Interviewer: An arginine on the target, protein YfcF from Pseudomonadota, sits among serines and an aspartate, forming a polar patch in a largely hydrophobic site. Our minibinder has three helices and 72 residues.

The target sequence: MNQPVITLWSDANFFSPYVMSVYVALAEKGLTFTLKTVDLDGGEHLKPQWQGYDLTRRVPVLEIDGFALSESSAIDEYLEDRFAPPEWERIYPHDLQKRARARQIQAWLRSDLVPIRVERSTDVVFAEVKKPALSAEGRESAQKTD

The starting binder: SLEKIIRVVREFGPEIAEKIAKGDIKDFESALKHLREYLKKHGIKFSDLGPEAIINLILNFHIAYQYIKKYQ

Structure prediction before any mutation:
């Protein structure tokens, strides 16, 4: 399929569930992308030259053709509208009420997950479940924006 | 189809936690594949939930299992 160049900004260890949300959205739609990392421990996300600096200063950040967007749920909805069914795989319902339900469940799961999730990072979860392999074309795990 | 989605939310956690404990699921992609197969078996599309809900299902039930196991 014909697509623009897409970059997904991630933490170096790929532990963020919100990065994984966007990764899954891209994968489900069959979109090719470059994975880049920002050094959160070294504070690279706090420097004005980083693409996520303007609003959230957090991962994920999606870049398409100079447009940078943060917040995983906003990114996922943008991907649905930009790479719309039927030409691209569907990731949210078309029907108004079903879409509202999907948003409801998404928000409910995010806020009402087992309380210890906030105290236990995704590295605890995914240390026992091996994180996804990056494609050779999308691998930039050693590259930083500094 | 809400009833089916509620069933997935309630039932998927124990099913995936058991497979992780057995060593049948060893990485994120395997967990995602298992959830996709579970949804298909129950006539539920990935798109009925969306990517963020899918990730939170995997994390929520895995975290709950580890917490219960650790603090029994």
């Amino acid at each position: 399929m014909n697509q623009p160049v897409i970059t997904l900004w991630s933490d170096a260890n790929f532990f963020s569930p919100y990065v994984m949300s966007v990764y899954v959205a891209l994968a489900e739609k069959g979109l090719t992308f470059t994975l880049k990392t920002v050094d959160l421990d070294g504070g690279e996300h706090l420097k004005p030259q980083w693409q996520g600096y303007d609003l959230t200063r957090r991962v994920p950040v999606l870049e398409i053709d100079g447009f940078a967007l943060s917040e995983s749920s906003a990114i996922d909805e943008y991907l649905e509208d930009r790479f719309a069914p039927p030409e691209w795989e569907r990731i949210y319902p078309h029907d108004l009420q079903k879409r509202a339900r999907a948003r409801q469940i998404q928000a409910w799961l995010r806020s009402d997950l087992v309380p210890i999730r906030v105290e236990r990072s995704t590295d605890v979860v995914f240390a026992e479940v091996k994180k996804p392999a990056l494609s050779a074309e999308g691998r930039e795990s050693a590259q930083k924006t500094d | 189809s809400l009833e089916k989605i509620i069933r997935v939310v309630r039932e998927f956690g124990p099913e995936i936690a058991e497979k992780i404990a057995k060593g049948d699921i060893k990485d994120f992609e395997s967990a995602l594949k298992h959830l996709r197969e579970y949804l298909k078996k129950h006539g539920i599309k990935f798109s009925d939930l969306g990517p963020e809900a899918i990730i939170n299902l995997i994390l929520n039930f895995h975290i709950a299992y580890q917490y219960i196991k650790k603090y029994q």

How do they meet?

Designer: Every structure and binding outcome here is computed, not measured. The binder's third helix runs across the site, with its Glu52 paired with that arginine, target Arg110. The other helices and a loop add contacts.

Interviewer: Does changing binder Glu52 to Arg weaken or strengthen binding?

Designer: It weakens predicted binding. Besides its salt bridge, the glutamate hydrogen-bonds to target Ser21, Ser72 and the Ser73 backbone. The variant cannot be placed reliably, so repulsion from Arg110 is only an inference.

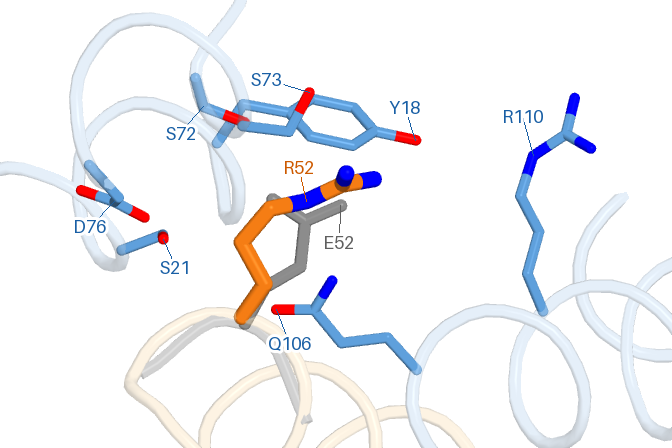
Glu52 to Arg near target Ser21, Asp76 and Arg110, with the old side chain gray, the new orange and target residues blue. The close-ups each come from a single predicted structure, whose polar contacts are dashed; the text follows the consensus of the predictions, so the two can differ.

Interviewer: Is a variant with Asp27 to Glu, Arg36 to Glu and Glu52 to Tyr a weaker or stronger partner?

Designer: Far weaker, the prediction suggests, and its position is uncertain. Loop residue Asp27 has no steady contact, but Arg36 in the second helix pairs with target Glu28. Losing that salt bridge along with Glu52's could explain the drop.

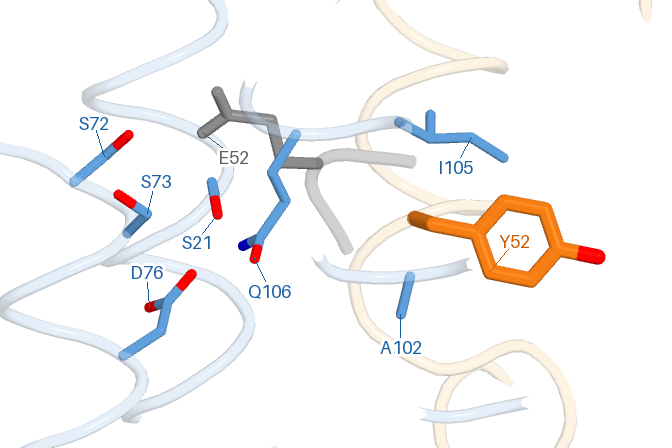
Glu52 to Tyr near target Ser21, Ser72 and Gln106.

Interviewer: Would Leu35 to Met, Ile55 to Val and Lys70 to Arg help or hurt?

Designer: They are predicted to help, making this the running best. In the third helix, the smaller Val55 keeps target Pro17, Met20 and Val24 but releases Ser21, and the binder shifts. Positions 35 and 70, in the second and third helices, have no steady contact before or after. A better fit is possible, but no replacement can take sole credit.

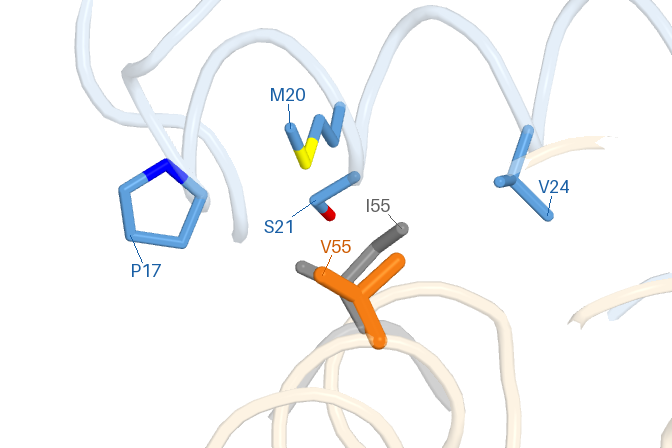
Ile55 to Val with target Pro17, Met20, Ser21 and Val24.

Interviewer: If built, would a variant with Phe46 to Lys and Ser47 to Asp beat the running best?

Designer: Probably not; it is expected to fall far short. In the binder's loop, Phe46 rests against target Val24 and Glu28, and Ser47 against Arg90, Ile91 and Tyr92. No dependable arrangement emerges afterwards. Burying charges against those partly greasy surfaces may be costly.

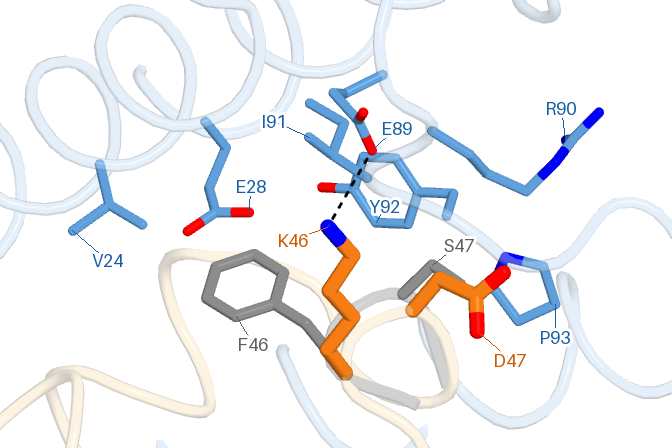
Phe46 to Lys and Ser47 to Asp near target Val24, Glu28 and Ile91.

Interviewer: Can Glu29 to Arg with Leu59 to Ala out-bind the running best?

Designer: No, predicted binding falls short. In the second helix, Arg29 preserves a hydrogen bond to target Tyr23 and adds a salt bridge to Glu137. In the third, Ala59 keeps target Phe126 but loses Pro17. Binder Glu52 gains target Tyr18, while binder Leu32 loses target Val24. The lost hydrophobic packing may outweigh the gains.

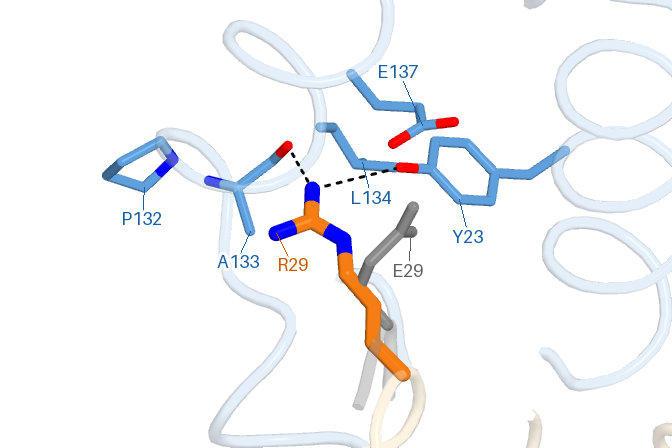
Glu29 to Arg with target Tyr23 and Glu137.

Interviewer: Does Leu49 to Val weaken or strengthen binding?

Designer: It greatly weakens modelled binding. This loop leucine leans on target Ile105, and with valine the binder has no reliable placement. Being shorter and branched nearer the backbone, valine may miss that contact or distort the loop.

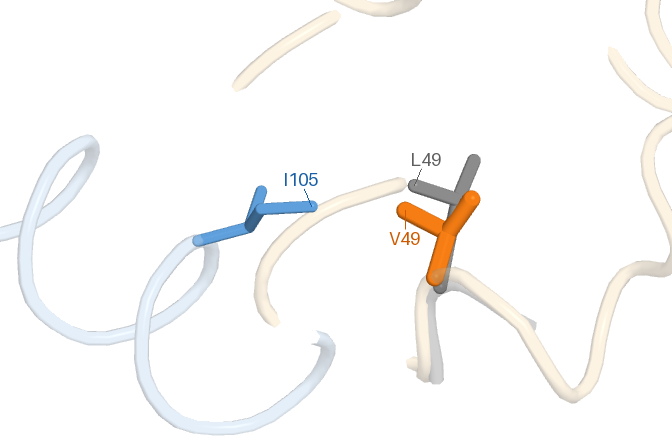
Leu49 to Val beside target Ile105.

Interviewer: Is the Val55 to Phe variant a weaker or stronger partner?

Designer: Much weaker, by prediction. Valine fits against target Pro17, Met20 and Val24. An aromatic ring probably overfills that space, though the resulting complex is too uncertain to show it.

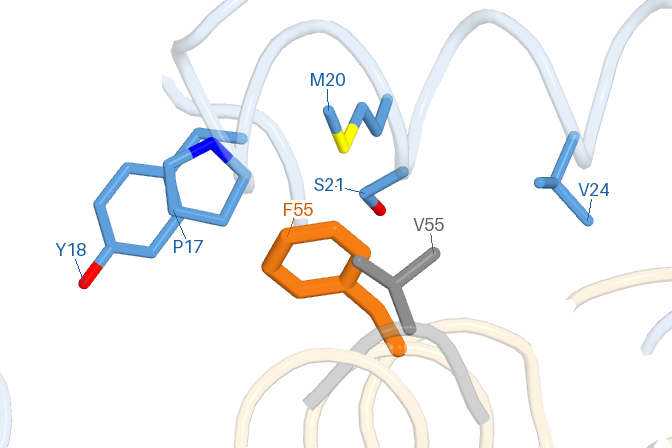
Val55 to Phe, laid onto the earlier design's pose, with target Pro17, Met20 and Val24.

Interviewer: Would Pro51 to Ala, Glu52 to Ala and Leu59 to Phe help or hurt?

Designer: They hurt the computed interaction, and the binder sits differently. Position 51 keeps target Tyr92 and makes a backbone hydrogen bond with Ile91, but loses Val24, Ala25 and Asp76. Position 52 trades its polar network for target Ala102 and Ile105, and position 59 moves from target Pro17 and Phe126 to Leu109. The third helix seems to lose its original anchoring.

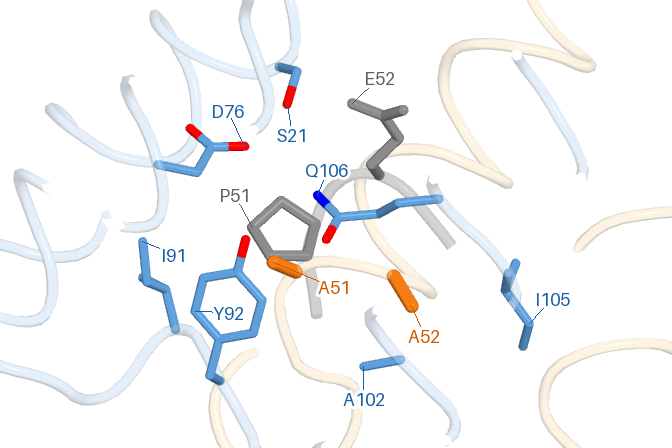
Pro51 to Ala and Glu52 to Ala near target Ile91, Tyr92 and Ile105.

Interviewer: Would a binder built with Asp27 to Phe, Ser47 to Glu and Asp48 to Leu beat the running best?

Designer: Probably not; it is predicted to bind less well. These are all loop positions. Asp27 grazes target Lys130, Asp48 grazes target Pro93 and Ala102, and Ser47 lies against target Arg90 through Tyr92. Glutamate may crowd the serine's spot, but without a trustworthy structure the cause stays open.

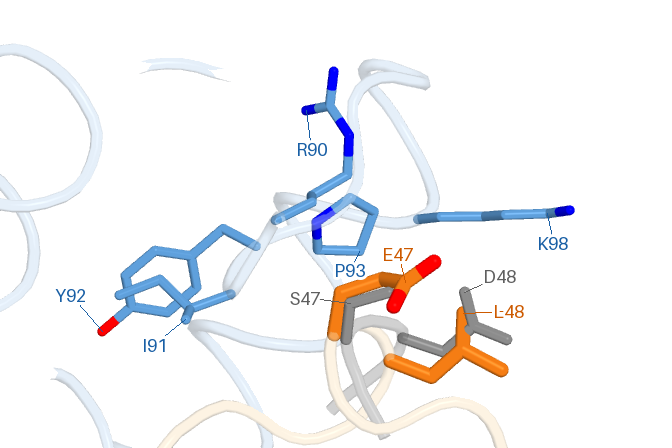
Ser47 to Glu and Asp48 to Leu near target Arg90, Tyr92 and Pro93.

Interviewer: Can Ile20 to Tyr with Leu59 to Tyr out-bind the running best?

Designer: Yes, in the prediction it can, and both carry forward. Where Leu59 touches target Pro17 and Phe126, Tyr59 covers Phe15, Ser16, Pro17 and Met20 and hydrogen-bonds to the Phe15 backbone. The binder shifts, its Glu52 regaining the target's Ser73 backbone and its Asn56 losing target Leu109. Binder position 20, in the first helix, has no steady contact either way, so Tyr59 is the likelier contributor, though it is not isolated.

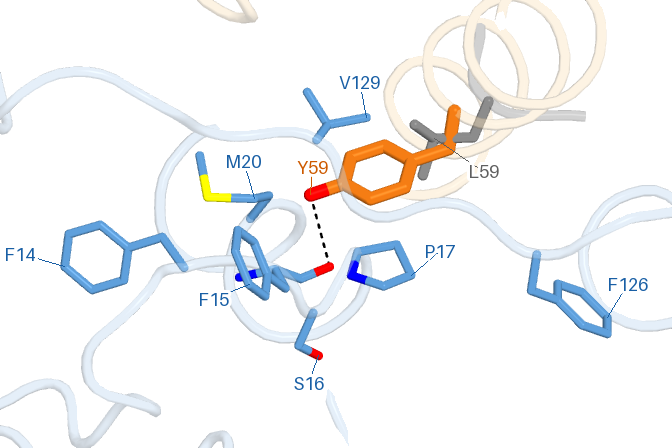
Leu59 to Tyr with target Phe15, Ser16, Pro17 and Met20.

Interviewer: Do Glu29 to Lys, Phe46 to Tyr and Glu52 to Tyr weaken or strengthen binding?

Designer: They sharply weaken predicted binding, leaving no clear docking arrangement. At stake are Glu29's hydrogen bond to target Tyr23, Phe46's packing against target Val24 and Glu28, and Glu52's polar network. Tyrosine cannot replace a salt bridge, but any of the replacements could contribute.

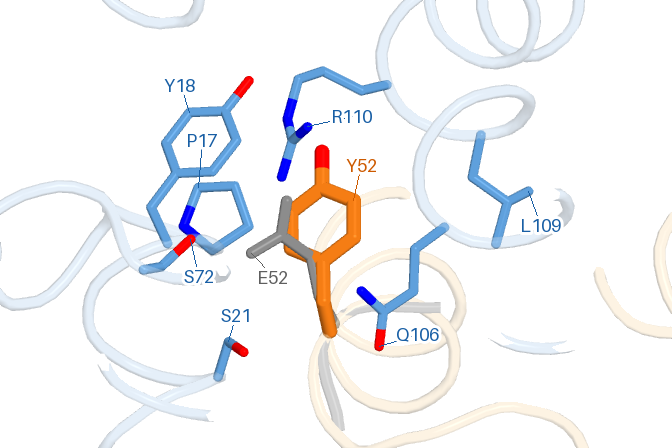
Glu52 to Tyr near target Tyr18, Ser21 and Arg110.

Interviewer: Is the Phe28 to Tyr variant a weaker or stronger partner?

Designer: Far stronger, as modelled, and it becomes the running best. Phe28, in the second helix, touches target Met20 and Val24. Tyr28 lies against target Phe14, Val19, Met20 and Tyr23, and hydrogen-bonds to Ser10 and the backbones of Phe15 and Ser16. The added hydroxyl apparently satisfies polar groups while the ring stays packed. As the binder shifts, its Leu2, Ala31 and Leu32 gain packing, Ile5 and Val9 lose theirs, and Glu29 loses its hydrogen bond.

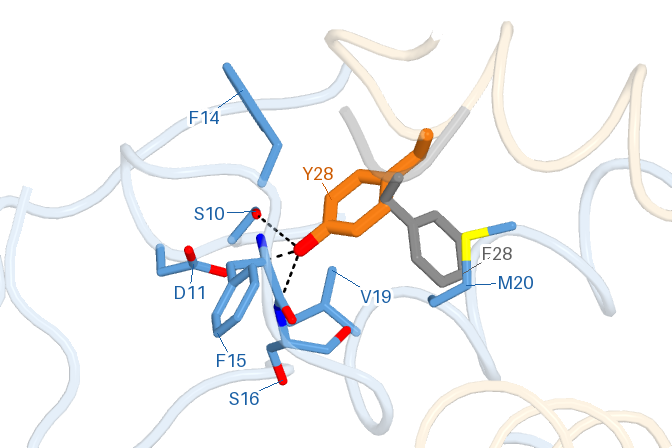
Phe28 to Tyr, the old binder laid onto the new pose, with target Ser10, Phe15 and Ser16.

Interviewer: Would Leu2 to Ile help or hurt?

Designer: Neither, really; predicted binding is about level, so leucine stays. This first-helix position keeps target Ile105 but loses Arg101, and binder Tyr28 loses its bond to target Phe15. A similar hydrophobic side chain seems adequate here.

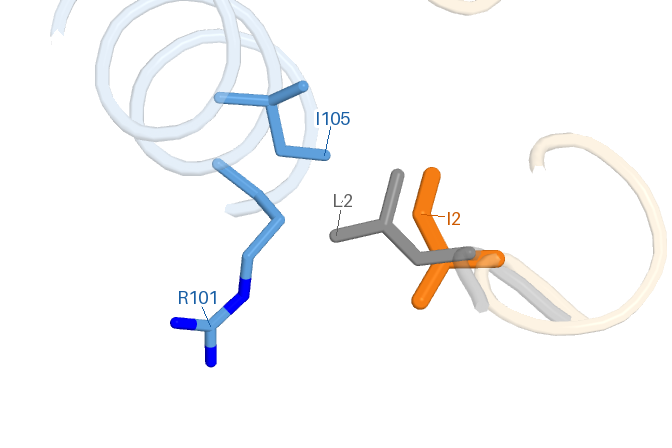
Leu2 to Ile with target Arg101 and Ile105.

Interviewer: Assuming the Glu29 to Phe variant were built, would it beat the running best?

Designer: Probably not; expected binding is far weaker. Glutamate only brushes target Tyr23, whereas phenylalanine packs against it, and binder Ile5 and Pro51 gain contacts too. But the binder shifts, and its Tyr28 loses target Phe14 and the backbone bonds to Phe15 and Ser16. The new packing plausibly comes at the expense of a more valuable neighbor.

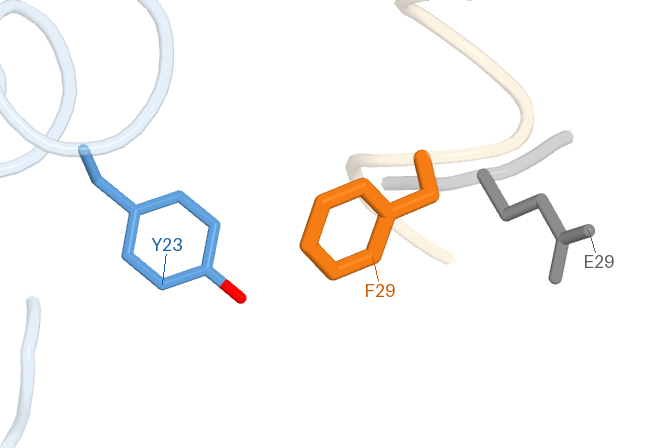
Glu29 to Phe, the old binder laid onto the new pose, beside target Tyr23.

Interviewer: Can Ala21 to Leu with Asn56 to Leu out-bind the running best?

Designer: No, it ties in the prediction, and neither is kept. Binder position 21, in the first helix, makes no steady contact either way. In the third, position 56 keeps target Leu109 and swaps Leu113 for Tyr18, while binder Glu52 adds packing against target Ser72. It looks like an even trade.

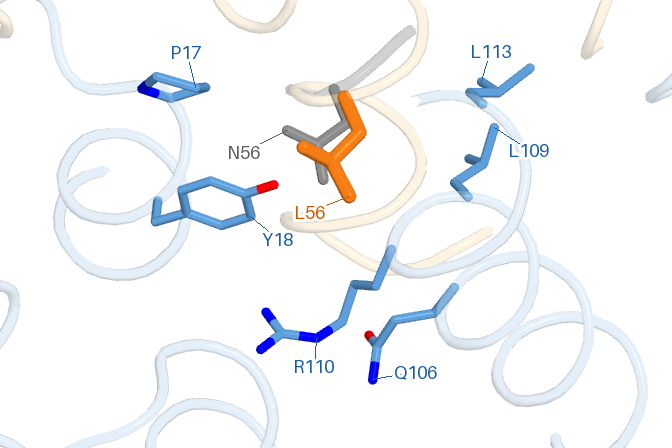
Asn56 to Leu with target Tyr18, Leu109 and Leu113.

Interviewer: Do Ala17 to Gly, Asn60 to Asp and Gln72 to Asn weaken or strengthen binding?

Designer: Neither; computed binding is about steady, and the running best stands. Binder positions 17, in the first helix, and 72, at the tail, remain without steady contacts. Position 60, in the third helix, loosens its hold on target Leu113, apparently at little cost.

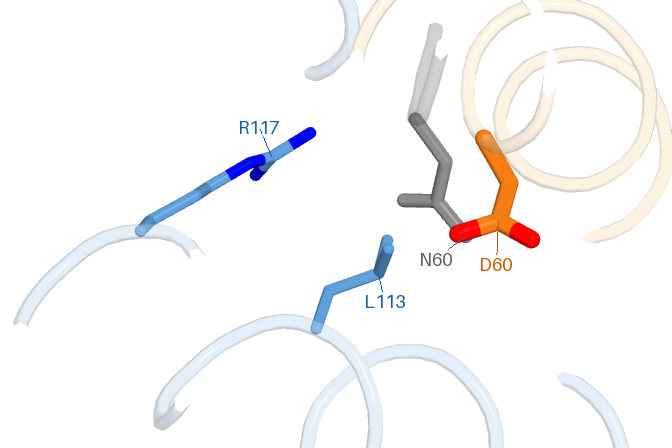
Asn60 to Asp with target Leu113 and Arg117.

Interviewer: Is a variant with Leu2 to Arg, Glu29 to Leu and Ala53 to Val a weaker or stronger partner?

Designer: Much weaker, the prediction indicates. Leu29 packs against target Phe14 and Tyr23, and third-helix Val53 adds target Ile105 and Leu109 to its Gln106 contact. However, Arg2 abandons target Arg101 and Ile105, binder Ala31 loses target Met20, and Tyr28 loses its bond to target Ser16. Disturbing Tyr28 may again matter, though the effects cannot be separated.

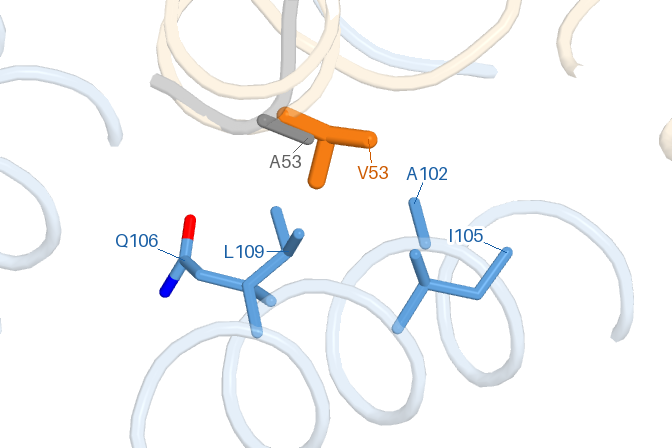
Ala53 to Val with target Ile105, Gln106 and Leu109.

Interviewer: Would Glu52 to Thr help or hurt?

Designer: It is predicted to hurt badly. Threonine keeps target Ser21 and Gln106, and even hydrogen-bonds to Asp76, whose negative charge sits awkwardly near glutamate. But it loses the salt bridge to target Arg110, the bonds to Ser72 and Ser73, and packing against Tyr18. Glutamate's reach and charge appear well worth the nearby repulsion.

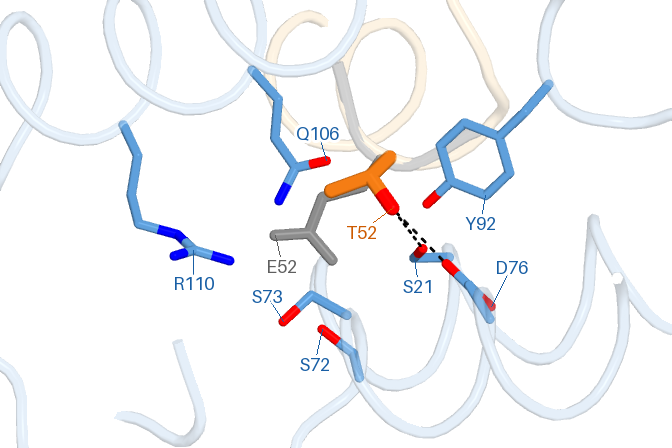
Glu52 to Thr with target Ser21, Ser72, Asp76 and Arg110.

Interviewer: Which design is best overall?

Designer: The one combining Ile20 to Tyr, Phe28 to Tyr, Leu35 to Met, Ile55 to Val, Leu59 to Tyr and Lys70 to Arg. It is predicted to bind far better than the start, with a confidently modelled interface. In this complex, binder Met35 reaches target Met20, Arg70 pairs with target Glu140, and Tyr59 retains only target Pro17.

Its sequence: SLEKIIRVVREFGPEIAEKYAKGDIKDYESALKHMREYLKKHGIKFSDLGPEAIVNLIYNFHIAYQYIKRYQ

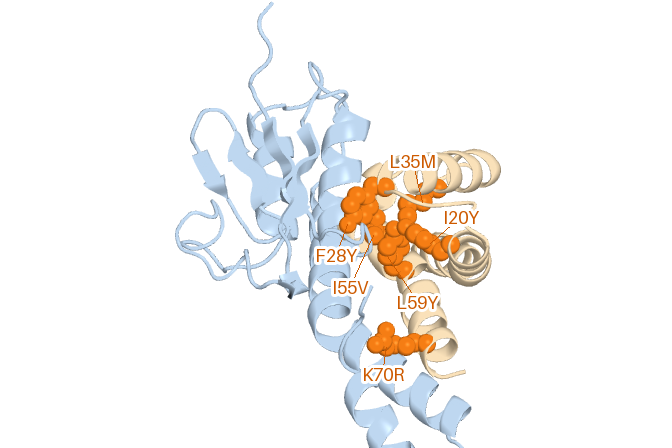
The whole final complex, target pale blue and binder pale orange, with side chains that differ from the start as orange spheres.

Interviewer: So what does this target want from a binder?

Designer: The predictions favor two anchors: glutamate at binder position 52, reaching the target's serines and Arg110, and tyrosine at 28, bonding to target Ser10 and nearby backbone. Around them, they favor leucine at 49 and a compact hydrophobic residue such as valine at 55. Combined replacements give less direct support for tyrosine at 59 and for keeping binder Arg36, Phe46, Ser47 and Pro51.

They disfavor removing or reversing the charge at 52, an aromatic ring at 55, and, more tentatively, new charges at 46 and 47. They also disfavor large hydrophobic residues at 29, where extra packing appears to cost the neighboring tyrosine some of its hydrogen bonds.